Nanobody recognition of a DUF5659 domain

The binder covered a surface built largely of β-strands on the DUF5659 domain-containing protein of Hymenobacter sp. PAMC 26628. There, leucine, methionine and aromatic side chains lay among acidic residues, next to aspartate-rich loops.

Target sequence: MGFTQSATALEAATIFSSFNINNILVQYTDDDSVMFEFLQAGTYFLLEVFGDGDIAYLRRQGREEPVAYDIRREDLYTTIESMYAAIVGSNVQQ

Starting nanobody: QVQLQESGGGLVQAGGSLRLSCAAAGRDSRILSMGWFRQAPGKEREFVGTMRMFTGRTYYADSVKGRFIISRDNAKNTVYLQMNSLKPEDTAVYYCAAKAFVSGTRSFEEYWGQGTQVTVSS

Predicted structure:
Amino acid sequence: MGFTQSATALEAATIFSSFNINNILVQYTDDDSVMFEFLQAGTYFLLEVFGDGDIAYLRRQGREEPVAYDIRREDLYTTIESMYAAIVGSNVQQ
Amino acid sequence: QVQLQESGGGLVQAGGSLRLSCAAAGRDSRILSMGWFRQAPGKEREFVGTMRMFTGRTYYADSVKGRFIISRDNAKNTVYLQMNSLKPEDTAVYYCAAKAFVSGTRSFEEYWGQGTQVTVSS
């Protein structure tokens, strides 16, 4: 299957690596997206980067209703940073 | 645990239109996205388009952009594929697919329908 990874997906992977987040699973899907999944401290996280560069974020704590919304590319770093902060249980504000 | 039922396929002349439907059923599930794939004889299955069900945003393959429109019935887990300006190369079996959380899972799973035939004659 030949397809072109978006620059946004590569940027996301780089940011995830910088935070040393455990259990990251990267999947390329048939619907032309790259999914970054991980489960940490009972919370499931999903960042999905589509072929046009659109970004969807989803978080699910335990079996509760998921929280999901679109994010802008310029918010990618701060979004991943907030995922990391939430994972470590830190009350370091931001 | 999610069951998908496609309908609406058939034979249509080039330049015509068809509307496909996909209804999702299943207990204790939350559907993240629903979309469409197609497979022509002797070819690999290809992506057509998808809708993120939490926001309604859509995304399409370049080959159908501007001609195909995905919509939904907000009161039901049902999506539609409106196919306009059909061409013979759109001839394929069209499959509905869904990404969903179901009871007892920690991440999403993918579910597929049985497919519906669309044939576009010149």

All structures were modelled, and every verdict on binding was predicted from those models rather than measured. Residues were numbered sequentially along each chain, not by an antibody scheme. Each trial was built on, and compared with, the parent sequence, the best design up to that point.

1. Valine in place of Leu32, glutamine in place of Thr50 and tryptophan in place of Lys99 were predicted to diminish binding. In CDR3, Lys99 had formed salt bridges with target Asp31 and Glu48, which tryptophan could not reproduce. The variant had no reliable pose, however, and no single swap could be blamed.

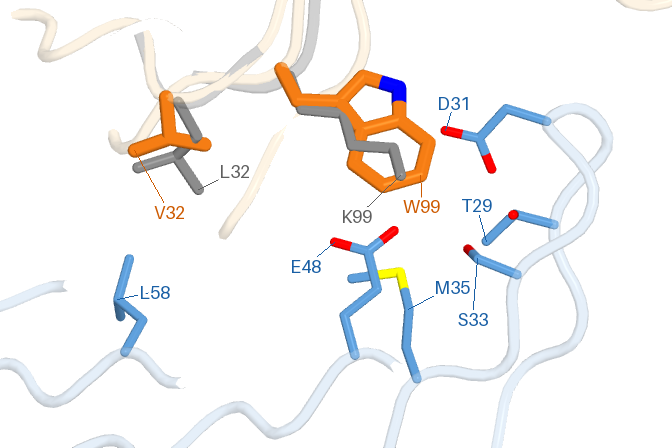
Tryptophan in place of Lys99 and valine in place of Leu32, overlaid on the parent pose (old side chains gray, new orange), with target residues including Asp31, Glu48 and Leu58 in blue. Dashes in these pictures mark polar contacts in a single prediction; the discussion ignores those that don't recur across predictions.

2. With serine in place of Thr55 and tyrosine in place of Glu110, predicted affinity rose, and both were kept. Ser55 only grazed target Asp70, against which threonine had packed. Tyr110 hydrogen-bonded to target Asp31, whereas glutamate had lacked a steady partner. Removing a negative charge near this acidic loop may also have helped.

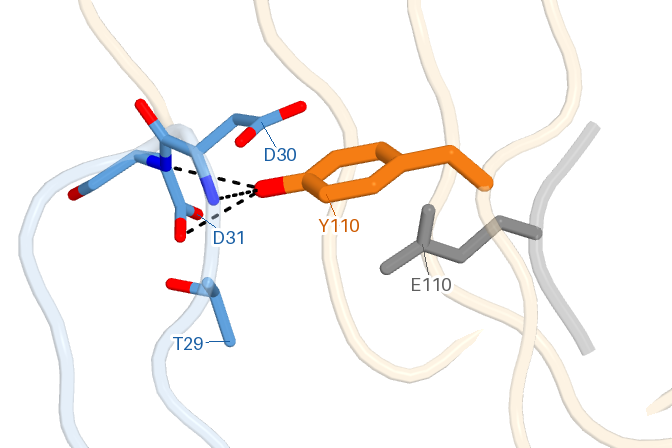
Tyrosine in place of Glu110, beside target Thr29, Asp30 and Asp31.

3. Aspartate in place of Phe108 was computed to be strongly unfavorable. The ring had rested on target Met35, and the variant could not be placed with confidence. A carboxylate probably suited this nonpolar contact poorly.

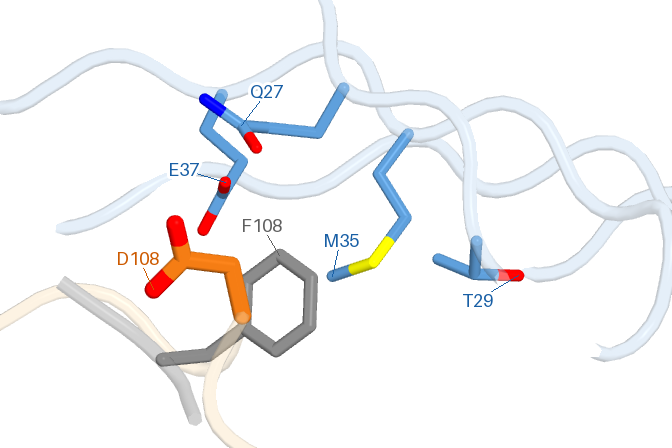
Aspartate in place of Phe108, near target Met35 and Glu37.

4. Predicted affinity fell steeply with tyrosine in place of Lys99. No dependable binding mode emerged. This lone swap suggested that a neutral ring could not replace the positive charge bridging target Asp31 and Glu48.

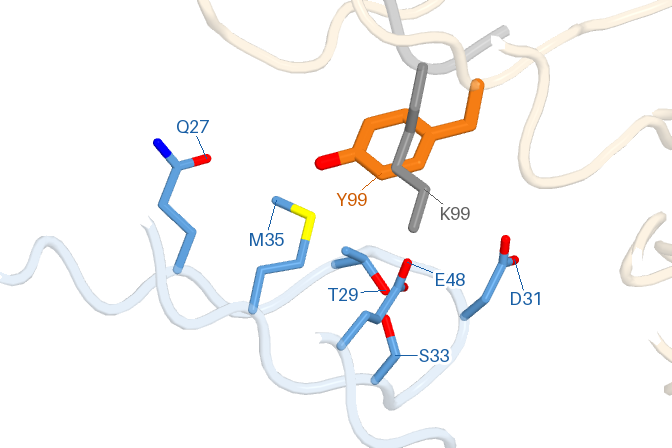
Tyrosine in place of Lys99, with target Asp31, Met35 and Glu48.

5. Proline in place of Ser103 was predicted to boost binding and entered the parent sequence. A hydrogen bond to target Arg63 disappeared, but binder Leu32, Lys99 and Arg106 gained contacts with target Leu46, Met35 and the Asn23 backbone, respectively. Proline made no steady contact itself, so it may have acted by restraining CDR3.

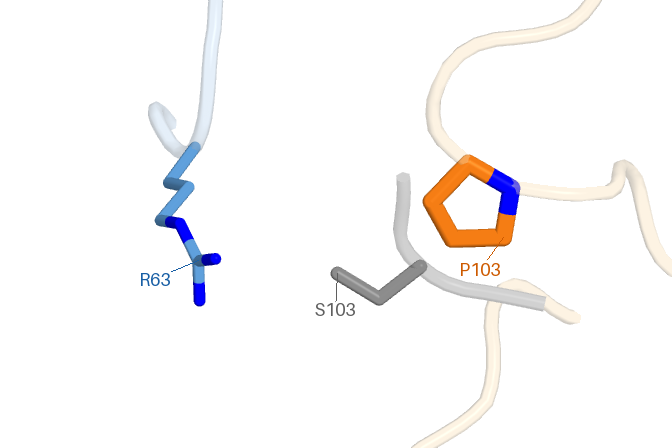
Proline in place of Ser103, near target Arg63.

6. The modelled interface deteriorated with lysine in place of Arg52. Both side chains at this CDR2 position lay against target Phe50 and formed salt bridges with target Asp54 and Asp70, so the contacts left the loss unexplained.

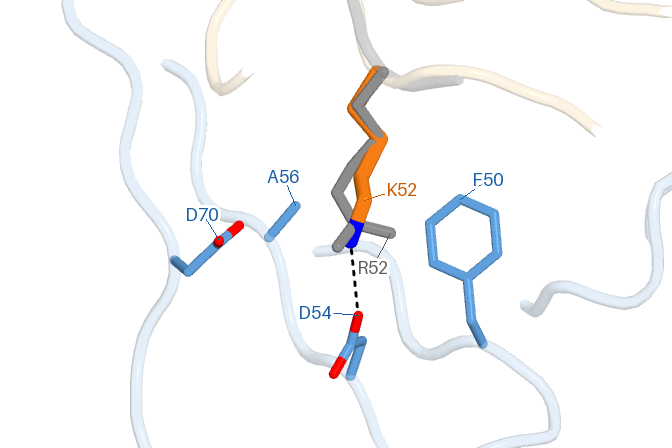
Lysine in place of Arg52, with target Phe50, Asp54 and Asp70.

7. Valine in place of Phe54 and arginine in place of Ser107 were predicted to diminish binding greatly. Phenylalanine had covered target Leu58, Pro66 and Ala68, and valine reached only the last. Arg107 paired with target Glu37, but contacts elsewhere with target Leu25, Met35 and Leu46 were lost. The missing nonpolar packing plausibly outweighed the new salt bridge.

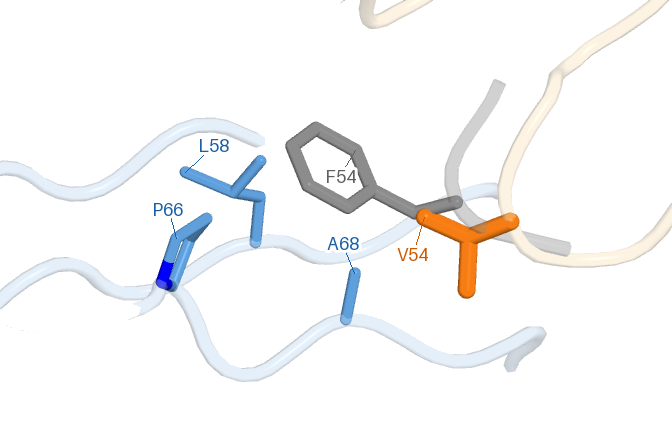
Valine in place of Phe54, beside target Leu58, Pro66 and Ala68.

8. Aspartate in place of Tyr59, tyrosine in place of Phe101 and phenylalanine in place of Tyr110 were computed to be highly unfavorable, and the pose became uncertain. Tyr59 had hydrogen-bonded to target Asp32, Tyr110 to target Asp30 and Asp31, and Phe101 had leaned on target Tyr44 and Arg60. Repulsion between Asp59 and the acidic loops was one possible cause.

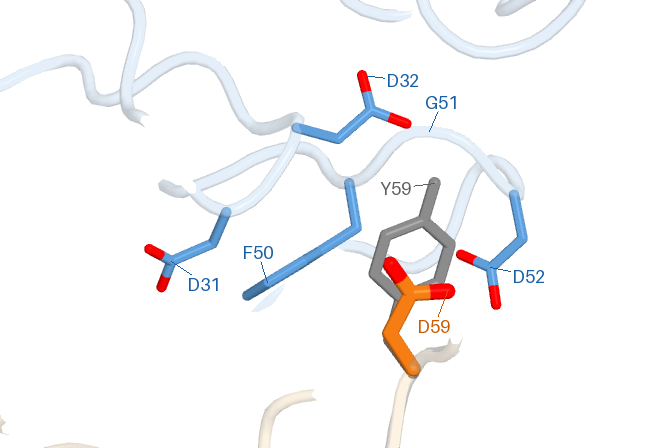
Aspartate in place of Tyr59, overlaid on the parent pose near target Asp32, Phe50 and Asp52.

9. With phenylalanine in place of Tyr59 and leucine in place of Phe101, predicted affinity fell sharply. No convincing complex was obtained. The swaps removed a hydroxyl near target Asp32 and a ring against target Tyr44 and Arg60, and either loss could have mattered.

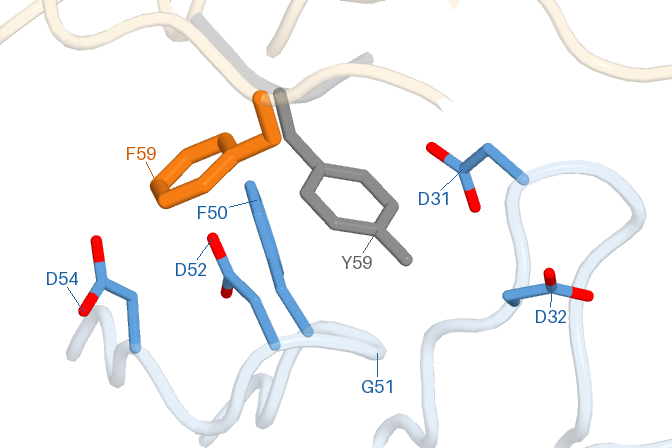
Phenylalanine in place of Tyr59, with target Asp32, Phe50 and Asp52.

10. With tyrosine in place of Leu32, serine in place of Thr105 and phenylalanine in place of Ser107, the modelled interface improved, and all three were carried forward. In CDR1, Tyr32 preserved the packing against target Leu46 and Leu58 and added a hydrogen bond to target Glu48, apparently suiting this mixed patch. Phe107 settled against target Tyr44, while position 105 remained marginal. The pose also shifted, moving binder Phe54 toward target Tyr69 and Asp70, so individual contributions were unclear.

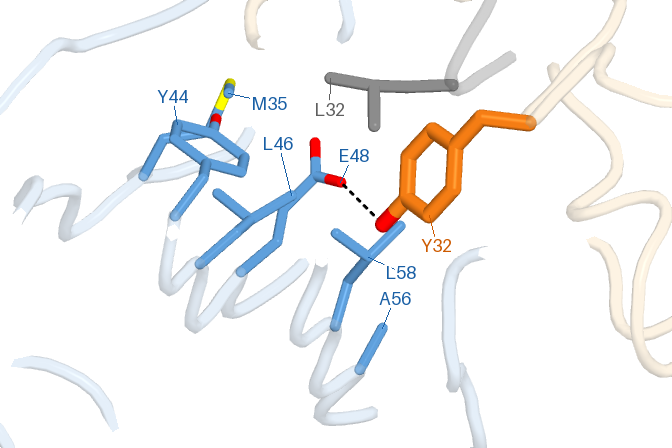
Tyrosine in place of Leu32, among target Leu46, Glu48 and Leu58.

11. Valine in place of Arg30 and leucine in place of Phe108 were computed to be favorable and were retained. Position 30 traded a salt bridge with target Glu65 for packing against target Pro66. Leu108 merely brushed target Tyr44 and Leu46, whereas phenylalanine had covered target Met35 and Leu46. Binder framework Phe37 gained contact with target Asp31, but these mixed changes did not clearly explain the gain.

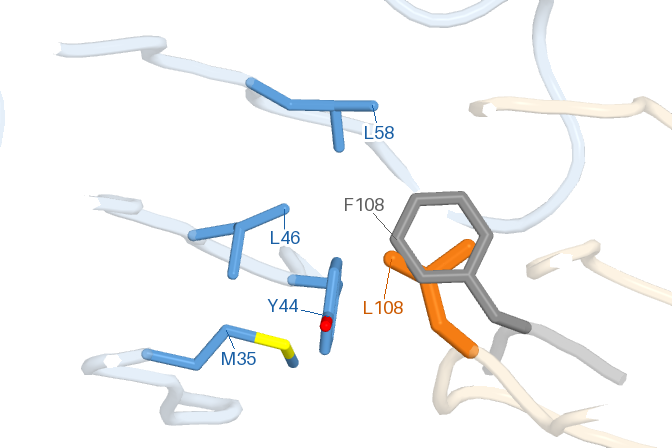
Leucine in place of Phe108, near target Met35, Tyr44 and Leu46.

12. Threonine in place of Val30, asparagine in place of Arg57 and arginine in place of Leu108 were predicted to diminish binding severely. Thr30 still met target Pro66, and Arg108 added contacts with target Gln27, Met35 and Glu37. At position 57, a salt bridge to target Asp54 became a hydrogen bond. Losing that charge, or introducing one beside nonpolar residues, may have been costly.

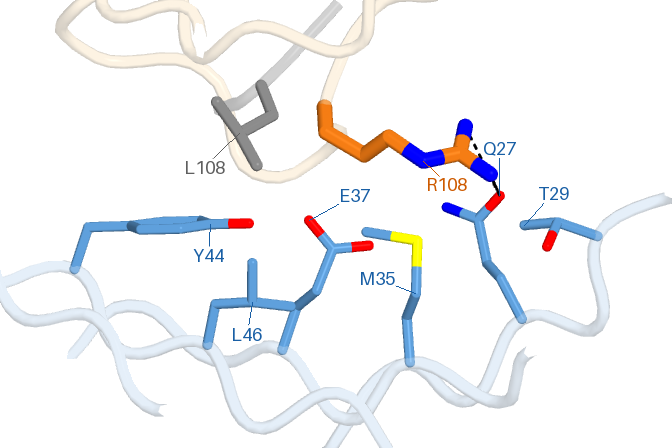
Arginine in place of Leu108, with target Gln27, Met35 and Glu37.

13. With asparagine in place of Arg57, arginine in place of Tyr59 and tyrosine in place of Phe107, predicted affinity fell. Arg59 formed salt bridges with target Asp32 and Asp52, and Tyr107 additionally reached target Leu25. These gains perhaps failed to offset the loss of Tyr59's broader packing and of Arg57's bridge to target Asp54.

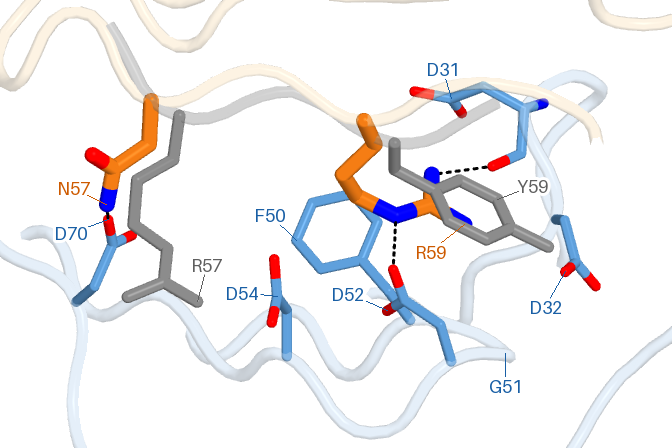
Arginine in place of Tyr59 and asparagine in place of Arg57, near target Asp32, Asp52, Asp54 and Asp70.

14. Glutamine in place of Arg52, glutamine in place of Ser105 and aspartate in place of Leu108 made the modelled interface deteriorate drastically, leaving no trustworthy pose. Ser105 had lacked a steady partner, so likelier causes were the removal of Arg52's salt bridges and the return of aspartate to position 108.

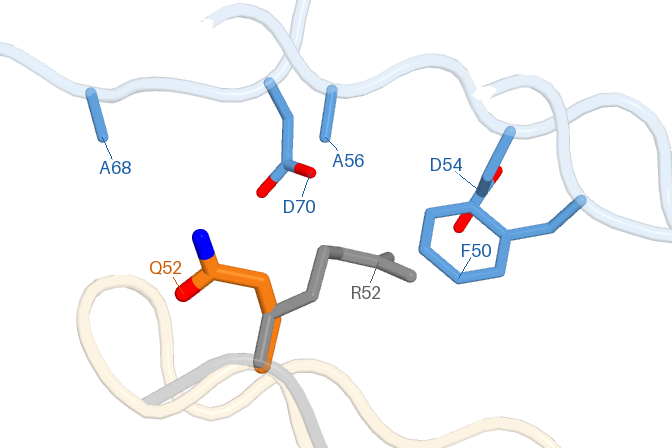
Glutamine in place of Arg52, overlaid on the parent pose near target Phe50, Asp54 and Asp70.

15. Leucine in place of Tyr110 left predicted affinity essentially unchanged and was not adopted. By then, tyrosine only skimmed target Thr29, Asp30 and Asp31, and leucine made no lasting contact. The ring thus seemed dispensable in this background.

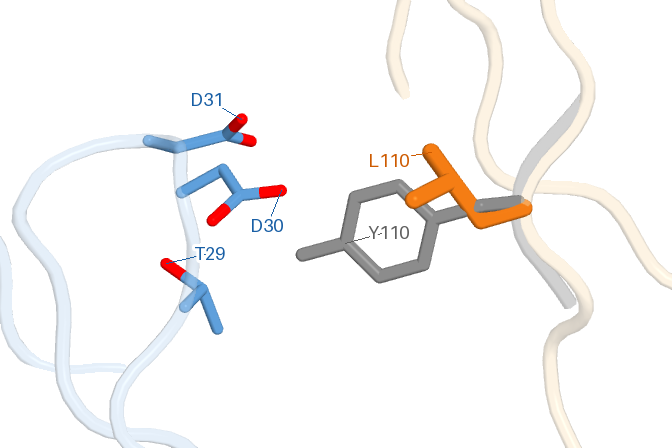
Leucine in place of Tyr110, beside target Thr29, Asp30 and Asp31.

16. Tyrosine in place of both Arg52 and Phe107 was computed to be unfavorable. Position 107 kept its partners. Tyr52 stayed against target Phe50 and hydrogen-bonded to target Asp31, but the salt bridges to target Asp54 and Asp70 vanished and neighboring CDR2 contacts rearranged. The lost charge was a plausible cause.

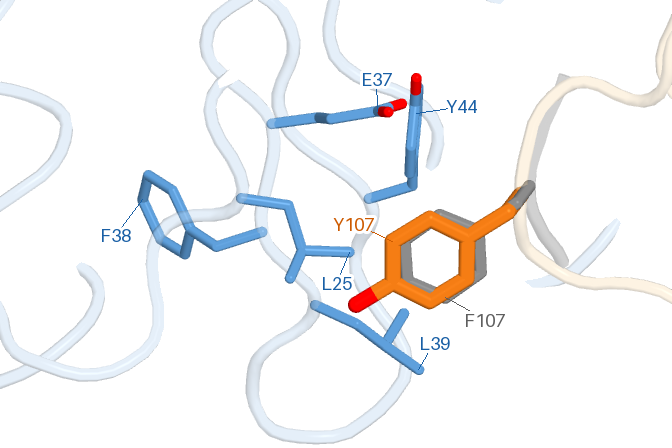
Tyrosine in place of Phe107, with target Glu37, Leu39 and Tyr44.

17. With serine in place of Gly104 and tyrosine in place of Phe107, predicted binding held roughly level, and the parent sequence stood. Tyr107 lost the packing against target Leu39. Ser104 lightly touched target Arg63, to which binder Pro103 gained a backbone hydrogen bond, so the changes may have cancelled.

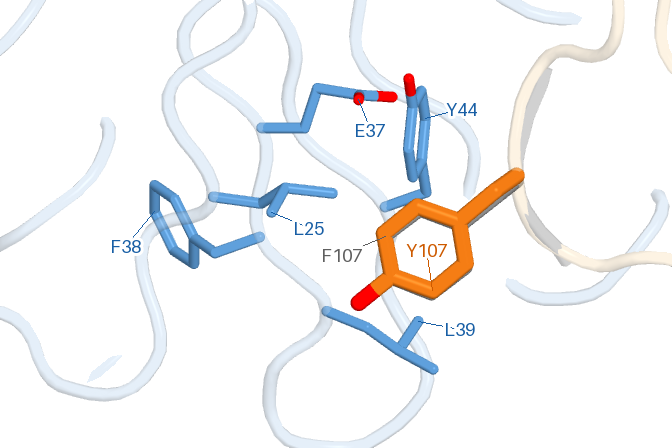
Tyrosine in place of Phe107, near target Leu25, Glu37, Leu39 and Tyr44.

The best design came from trial 11 and was predicted to bind far better than the starting nanobody, with a confidently modelled interface. It had acquired Val30, Tyr32, Ser55, Pro103, Ser105, Phe107, Leu108 and Tyr110.

Final sequence: QVQLQESGGGLVQAGGSLRLSCAAAGRDSVIYSMGWFRQAPGKEREFVGTMRMFSGRTYYADSVKGRFIISRDNAKNTVYLQMNSLKPEDTAVYYCAAKAFVPGSRFLEYYWGQGTQVTVSS

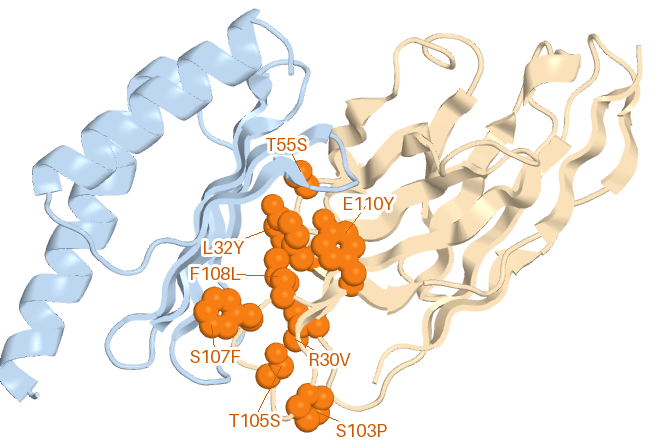
The final complex, with the target pale blue, the binder pale orange and side chains differing from the start as orange spheres.

The predictions favored positive charges facing the target's acidic residues: binder Lys99 at target Asp31 and Glu48, arginine rather than lysine at binder position 52 for target Asp54 and Asp70, and probably binder Arg57 at target Asp54. They also favored aromatic coverage, although that evidence came from combined swaps. Binder Tyr32 and Tyr59 joined packing with hydrogen bonds to target Glu48 and Asp32, respectively, binder Phe54 lay over target Ala56 and Ala68, and binder Phe101 and Phe107 met target Tyr44. Proline was preferred at binder position 103, whereas position 110 accepted tyrosine or leucine. The models argued against aspartate at binder position 108, an aromatic residue at 99 and, less certainly, smaller side chains at 54 or 101 or any replacement of Tyr59. New salt bridges did not rescue predicted binding in variants that gave up established packing.